Side-chain substitutions in a nanobody directed at the antitoxin HipB

The target was the antitoxin HipB from Gammaproteobacteria: MVITTAKMLSHVIREFRYQGDLSQTDVAKLSGTTQARISAFENEPERTKLETLFKILAGLELELIVQPRKKSSDTARSIKEPTATYDDDEAW

The starting design was a nanobody (VHH) of 124 residues: EVQLVESGGGVVQPGGSLRLSCAASGFTIRVPTLYWYRQAAGIERELIASISIYDEAFYVDSVKGRFTISRDNSENTMYLQMNSLRAEDTGLYYCTALRYTLRAGVSASTTEYWGQGTLVTVSS

Here is the predicted structure of the unmutated complex.
């Protein structure tokens, strides 16, 4: 899934929270931040500091991949799930 | 095997309406949040709406007020009611789902599921 806006990112992250049966407080604990900041990210992600975003991603074991946009039919990912089984394990 | 099958696309005049459906099958638990994406010729796929397992809907600004998403969990089907259609709404409409797992002591993982798409053409 390619993510191109802050609102799109917040909705995907909220879905991941739902699938994990996690409250906003649970994500805050995993991320080393506050429930209020998780709520603000989910509702107004464009106002969230990058430091807070990376804490949330780390708490959910997610990472960003930056790549050039492609025109159409591109299914490349903006968020890469961690993989721990190869020598070429990349974490940010 | 997870499958997402879109239907209901067609040709309509500006100002017209269409109702898209996405039938979800092969999920062993409840069907997760379902997303509608749209792809116009020459541009990237864009999220337009989603609906969670708790019936919480999201819309991008360009469709808010014109499109209504809903789901029927008894039939594992999501719907997109599209009203006041415009030429810029023309495109291939995809139903998608994401599976995310996070287990203690095990790496998180994701899987993307995509339908084949249903074509919507808005023209005179």
């Amino acid at each position: 899934m390619v993510i191109t806006t802050a609102k799109m990112l917040s909705h995907v992250i909220r879905e991941f929270r739902y699938q994990g049966d996690l409250s906003q407080t649970d994500v805050a604990k995993l991320s080393g931040t506050t429930q209020a900041r998780i709520s603000a990210f989910e509702n107004e992600p464009e106002r969230t500091k990058l430091e807070t975003l990376f804490k949330i991603l780390a708490g959910l074991e997610l990472e960003l991949i930056v790549q050039p946009r492609k025109k159409s039919s591109d299914t490349a990912r903006s968020i890469k799930e961690p993989t721990a089984t190869y020598d070429d394990d990349e974490a940010w | 095997e997870v499958q997402l099958v879109e239907s209901g696309g067609g040709v309509v005049q500006p100002g017209g309406s269409l109702r898209l459906s996405c039938a979800a099958s092969g999920f062993t638990i409840r069907v997760p949040t379902l997303y509608w994406y749209r792809q116009a010729a020459g541009i990237e796929r864009e999220l337009i709406a989603s609906i969670s397992i708790y019936d919480e809907a999201f819309y991008v600004d360009s469709v808010k007020g014109r499109f209504t998403i809903s789901r029927d969990n008894s039939e594992n089907t999501m719907y997109l009611q599209m009203n006041s259609l415009r030429a810029e709404d023309t495109g291939l409409y995809y139903c998608t789902a994401l599976r995310y797992t996070l287990r203690a002591g095990v790496s998180a993982s994701t899987t993307e599921y995509w339908g084949q798409g249903t074509l919507v053409t808005v023209s005179s």

The site combined helical HipB residues, including Met8, Glu15, Phe16, Gln19 and Leu60, with loop residues such as Met1 and Glu61. The nanobody's third binding loop, CDR3, initially met this surface through Leu98, Tyr100, Leu102 and Ala108, while Thr33 of CDR1 and the framework residues Glu44 and Leu47 made further contacts. Numbering runs sequentially along each chain and follows no antibody scheme. Every structure and binding outcome described here was predicted by computation, and none was measured. Each variant was made from, and compared with, the best design so far, termed the reference.

The F58E/T110S substitutions were predicted to weaken the interaction with the target. Binder Phe58 and Thr110 had only grazed HipB His11 and Phe16, respectively, yet the variant could not be placed reliably on the target. Such light contacts did not explain the loss, and the starting design was kept.

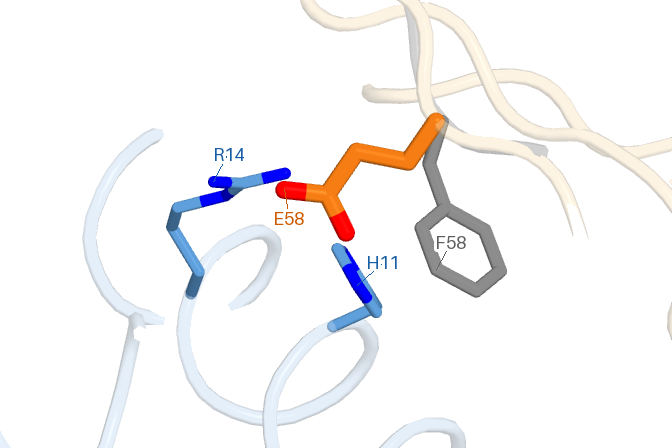
F58E laid onto the earlier design's pose, with the old side chain in gray, the new one in orange, and HipB His11 and Arg14 in blue. Throughout, dashed lines are the polar contacts of just the one model drawn; some don't hold up in repeat predictions, and the text doesn't count them.

The F58Y/A108P variant was compared with the reference, and its modelled binding was judged worse. Binder Ala108 had rested against HipB Glu61 and hydrogen-bonded to it through the backbone; afterwards, no dependable pose emerged. Proline restricts the backbone and lacks an amide hydrogen, which may have disrupted this arrangement, although the hydroxyl added at position 58 could also have contributed.

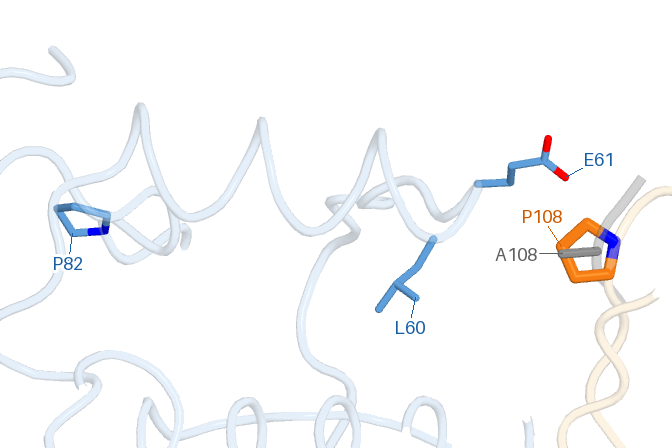
A108P with HipB Leu60, Glu61 and Pro82.

In a word, the prediction for Y100E/S109D was worse. Binder Tyr100 had packed against HipB Phe16 and formed hydrogen bonds with Gln19 and the Leu60 backbone, whereas binder Ser109 had no regular partner. The variant's placement was uncertain. A carboxylate would plausibly suit this hydrophobic patch poorly, but the two acidic substitutions were not tested separately.

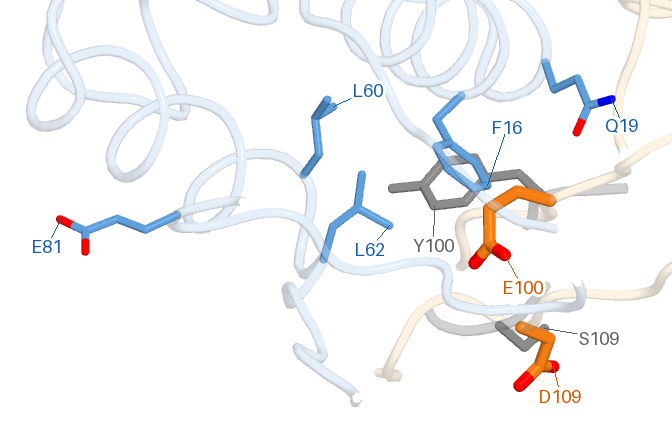
Y100E/S109D with HipB Phe16, Gln19, Leu60, Leu62 and Glu81.

With T33S/S107P, affinity was expected to increase, and this variant became the reference. The pose shifted, but binder Ser33 retained threonine's hydrogen bonds and packing with HipB Glu15, and binder Pro107, like the serine before it, only brushed HipB Glu61. These contacts did not account for the gain. Proline may have steadied CDR3, though neither substitution could be credited alone.

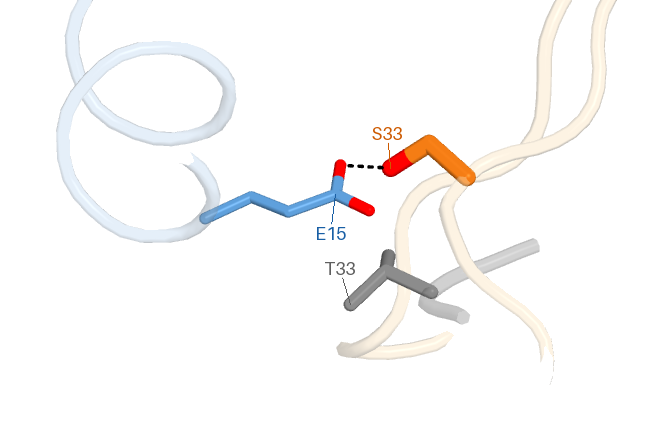
T33S beside HipB Glu15.

The S109V/T111N pair weakened the computed interaction and was set aside. Neither binder position engaged the target consistently before or after substitution. The nanobody shifted and its Phe58 gained packing against HipB His11, so the contacts offered no clear reason for the decline.

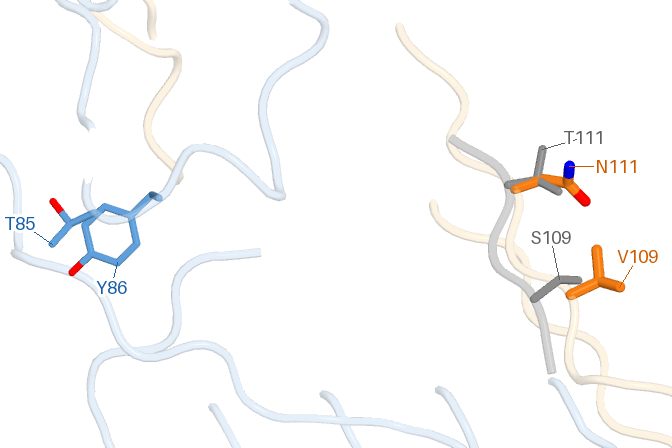
S109V/T111N with HipB Thr85 and Tyr86.

When T110P was assessed against the reference, its predicted binding was judged far worse. Binder Thr110 had no persistent target contact in that reference, yet its replacement left the complex without a credible pose. Threonine's branched side chain may have supported a loop shape that proline could not adopt, a reading also compatible with the earlier loss in the variant carrying serine here.

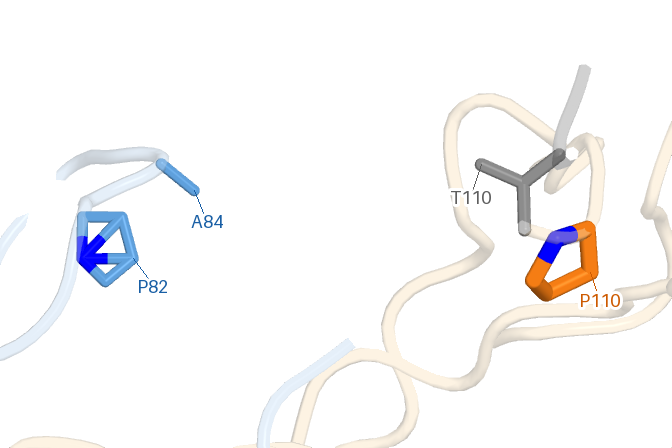
T110P with HipB Pro82 and Ala84.

The computed verdict on I29K was, in short, better. Binder Ile29 had made no lasting contact, whereas Lys29 lay against HipB Tyr18 and formed a salt bridge with Asp21. Lysine probably suited this spot because its aliphatic stem could cover the ring while its charged tip reached the carboxylate. Binder Phe58 and Leu98 also gained packing against HipB His11 and Met1, respectively. The substitution was carried forward.

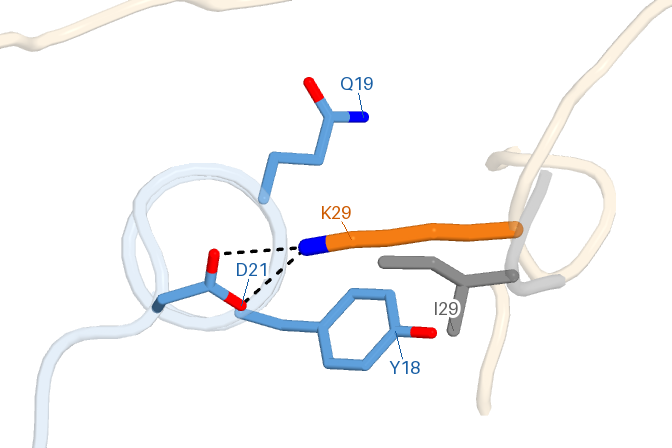
I29K with HipB Tyr18, Gln19 and Asp21.

In the case of R30M/Y100Q, affinity was predicted to fall sharply. Binder Arg30 had only skimmed HipB Tyr18, but binder Tyr100 had contacted HipB Phe16 and Leu62 while hydrogen-bonding to Gln19 and the Leu60 backbone. No reliable pose remained. Both glutamine and glutamate at position 100 had now accompanied losses, suggesting a need for the aromatic ring, although each came with a second substitution.

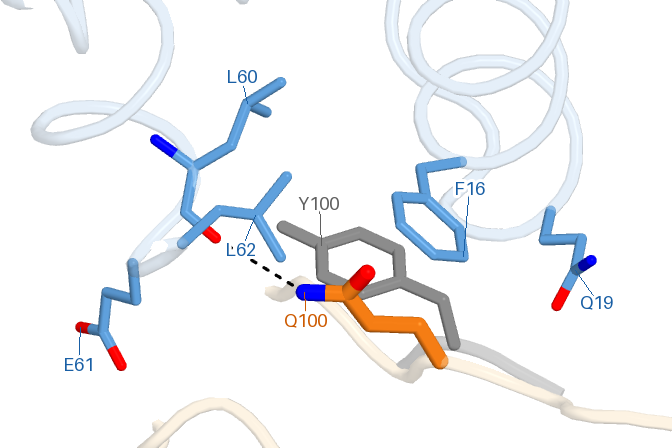
Y100Q with HipB Phe16, Gln19, Leu60, Glu61 and Leu62.

The effect of K29G/Y54R was to weaken the modelled interaction. Binder Gly29 gave up the lysine's contacts with HipB Tyr18 and Asp21. Binder Tyr54 had packed against HipB His11 and Arg14; in the shifted pose, the arginine replacing it met HipB Tyr18 and lay near the similarly charged Arg17. Binder Ser52 and Ile53 lost contacts, while Ser33 and Ser50 gained some. Either the missing salt bridge or charge repulsion could have contributed.

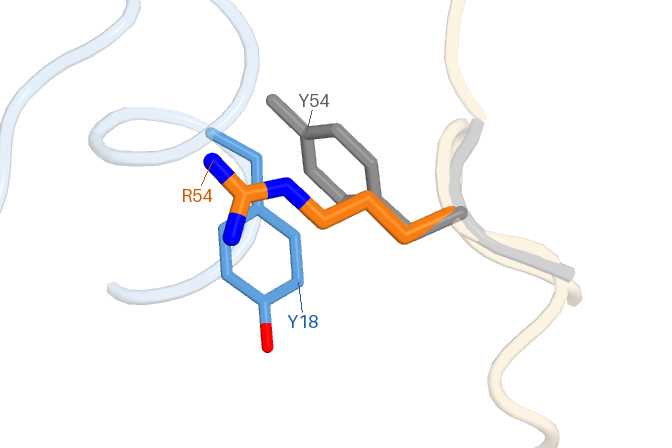
Y54R beside HipB Tyr18, with the old binder laid onto the new pose.

Set against the reference, L98I/R99L was judged better in predicted binding and took its place. Binder Ile98 preserved leucine's packing against HipB Met1 and Phe16 and its backbone hydrogen bond to Gln19. Binder Leu99, like arginine, made only glancing contact with HipB Gln19. Elsewhere, binder Lys29 gained a hydrogen bond to the backbone of that glutamine. A subtle improvement in fit was plausible, but it could not be assigned to either substitution.

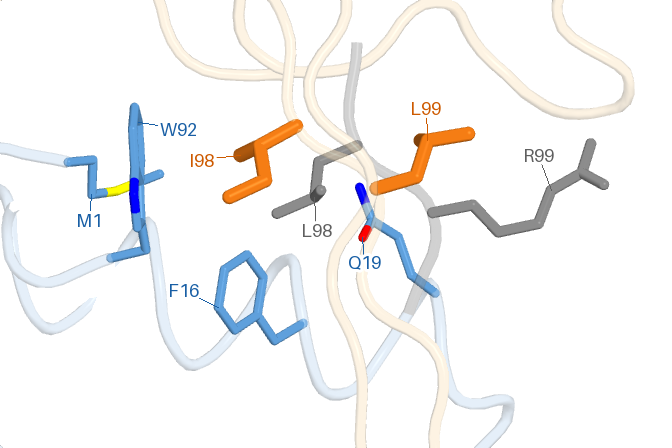
L98I/R99L with HipB Met1, Phe16, Gln19 and Trp92.

Put briefly, the prediction for Y54R/F58Y was far worse. Binder Tyr58 kept phenylalanine's packing against HipB Lys7, Met8 and His11, while position 54 again exchanged HipB His11 and Arg14 for Tyr18. The pose moved, and despite new contacts from binder Ser33 and Glu44, Lys29 lost its hold on HipB Tyr18, Gln19 and Asp21. The new arginine may have displaced the lysine, although Y54R was never examined alone.

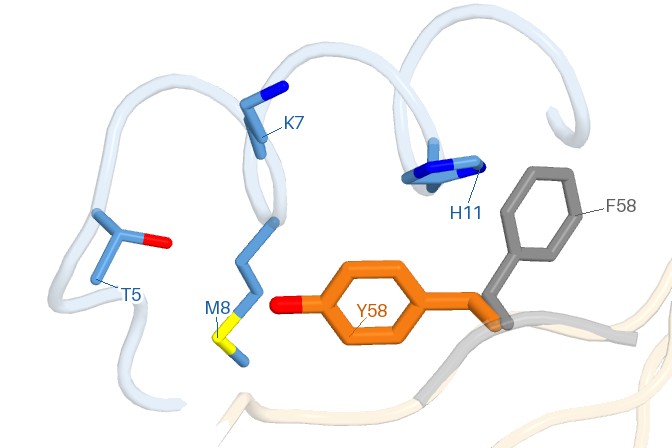
F58Y with HipB Thr5, Lys7, Met8 and His11, the old binder laid onto the new pose.

Following P107Y, affinity was expected to decrease. The marginal contact between binder Pro107 and HipB Glu61 disappeared, the tyrosine found no stable partner, and the pose changed. Since proline had also replaced serine in an improved variant, its value probably lay in shaping the loop.

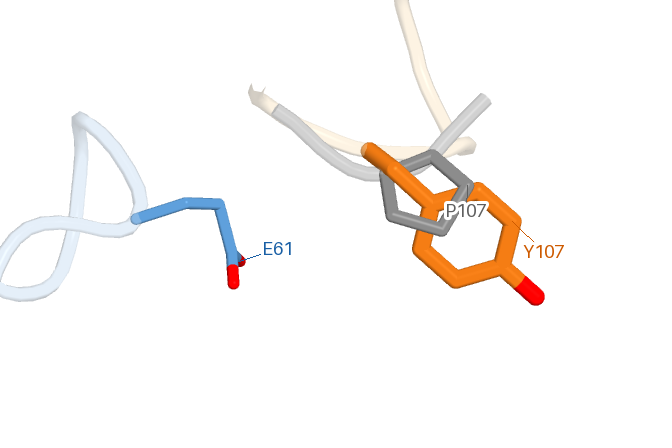
P107Y beside HipB Glu61.

The L102I/E112M substitutions left the predicted interaction about the same, and the reference was retained. Binder Leu102 had rested on HipB Glu61, and isoleucine additionally reached HipB Leu22 and Leu60. Binder position 112 remained without a steady partner, while binder Glu44 lost its packing against HipB Lys70. Broader hydrophobic contact at one position thus came with no net advantage.

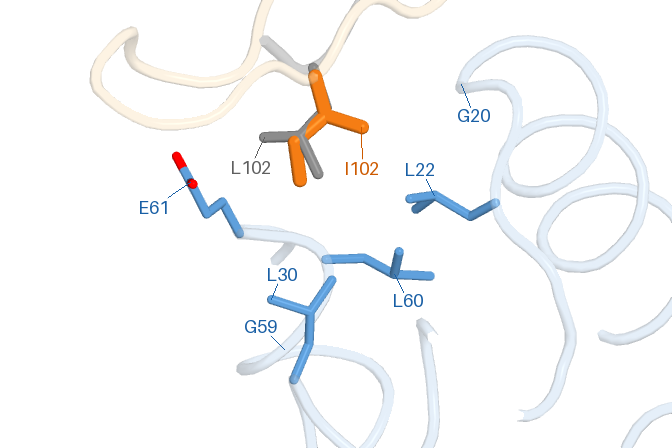
L102I with HipB Gly20, Leu22, Leu30, Gly59, Leu60 and Glu61.

The R30S/V31T variant was weighed against the reference, and its computed binding was judged far worse. Binder Arg30 by now packed against HipB Tyr18, a contact serine did not make, while neither residue at position 31 engaged the target consistently. As the pose shifted, binder Lys29 lost its hydrogen bond to HipB Gln19, and binder Ser52 parted from HipB His11. A disturbance in CDR1 therefore appeared to extend to CDR2.

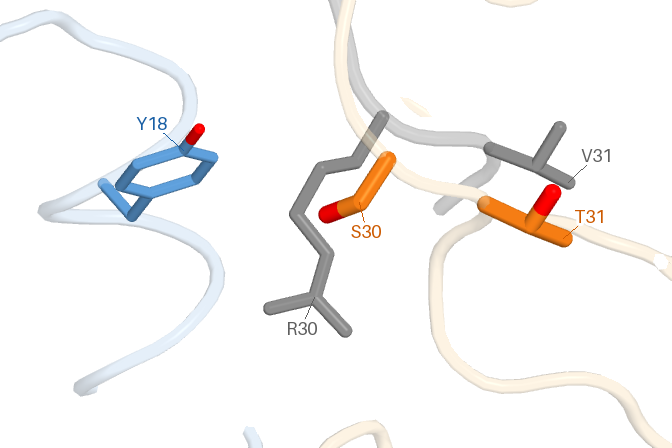
R30S/V31T with HipB Tyr18.

The modelled outcome of K29I could be summed up as far worse. Restoring isoleucine removed the packing against HipB Tyr18, the hydrogen bond to the Gln19 backbone and the salt bridge with Asp21. The nanobody moved, gaining contacts through Ser33 and Leu47 but losing others through Ser52 and Ile53. This single reversal supported the inference that lysine anchored the pose in a way that neither isoleucine nor glycine could.

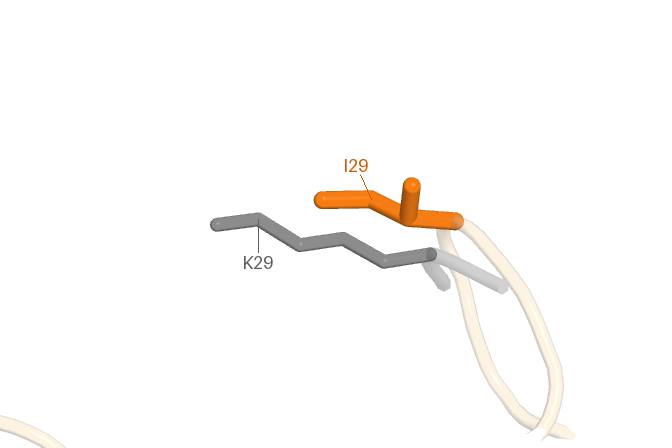
K29I with the old binder laid onto the new pose and no HipB residue near enough to be drawn.

With R30W, affinity was predicted to decline. Tryptophan made only faint contact with HipB Tyr18, against which arginine had packed. Binder Lys29 lost its contacts with HipB Tyr18 and Gln19, and binder Ile98 lost its backbone hydrogen bond to the latter. Taken with the serine and methionine variants, this suggested that arginine's combination of reach, flexibility and charge suited the position.

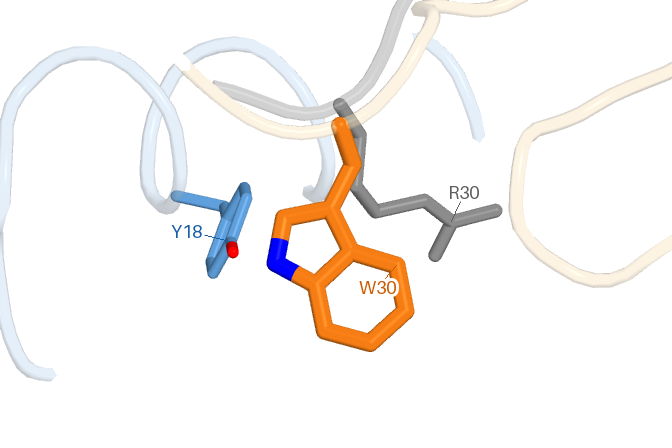
R30W beside HipB Tyr18.

The best design overall carried I29K/T33S/L98I/R99L/S107P. Its predicted binding was far better than that of the starting design, and its interface was modelled with moderate confidence. Its sequence was: EVQLVESGGGVVQPGGSLRLSCAASGFTKRVPSLYWYRQAAGIERELIASISIYDEAFYVDSVKGRFTISRDNSENTMYLQMNSLRAEDTGLYYCTAILYTLRAGVPASTTEYWGQGTLVTVSS

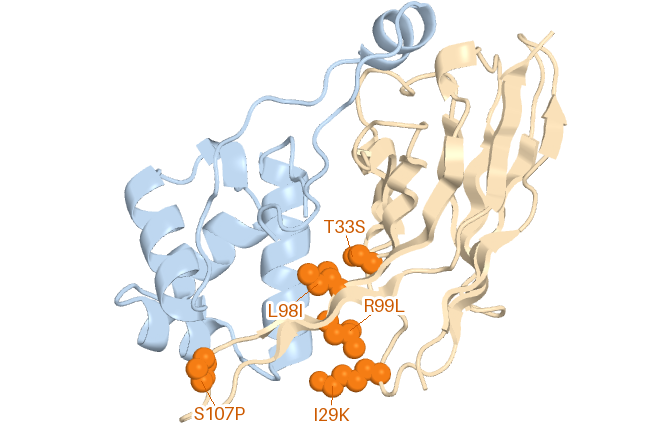
The final complex, with HipB in pale blue, the nanobody in pale orange, and side chains that differ from the start as orange spheres.

Taken together, the predictions favored a binder that engaged HipB with all three loops. In CDR1, the clearest preference was for a long, positively charged side chain at position 29, where lysine spanned HipB Tyr18, Gln19 and Asp21. Arginine was favored at position 30, and a small hydroxyl residue at position 33 supplied hydrogen bonding to HipB Glu15. In CDR2, the best design surrounded HipB His11 with the small polar Ser52, Glu56 and the aromatic Tyr54 and Phe58, while binder Ile53 covered HipB Glu15 and Tyr18.

In CDR3, the predictions favored a branched hydrophobic residue at position 98 against HipB Met1 and Phe16, and tyrosine at position 100 against HipB Phe16 and Leu62. Binder Leu102 and Ala108 met HipB Glu61, while binder Leu99 and Pro107 were retained despite little direct contact. The predictions argued against isoleucine at binder position 29, tryptophan at 30, tyrosine at 107 and proline at 110. On the less direct evidence of paired substitutions, they also disfavored arginine at 54, proline at 108 and nonaromatic polar residues at 100. Contacts gained elsewhere did not rescue any variant that lost the hold of binder Lys29 on the target.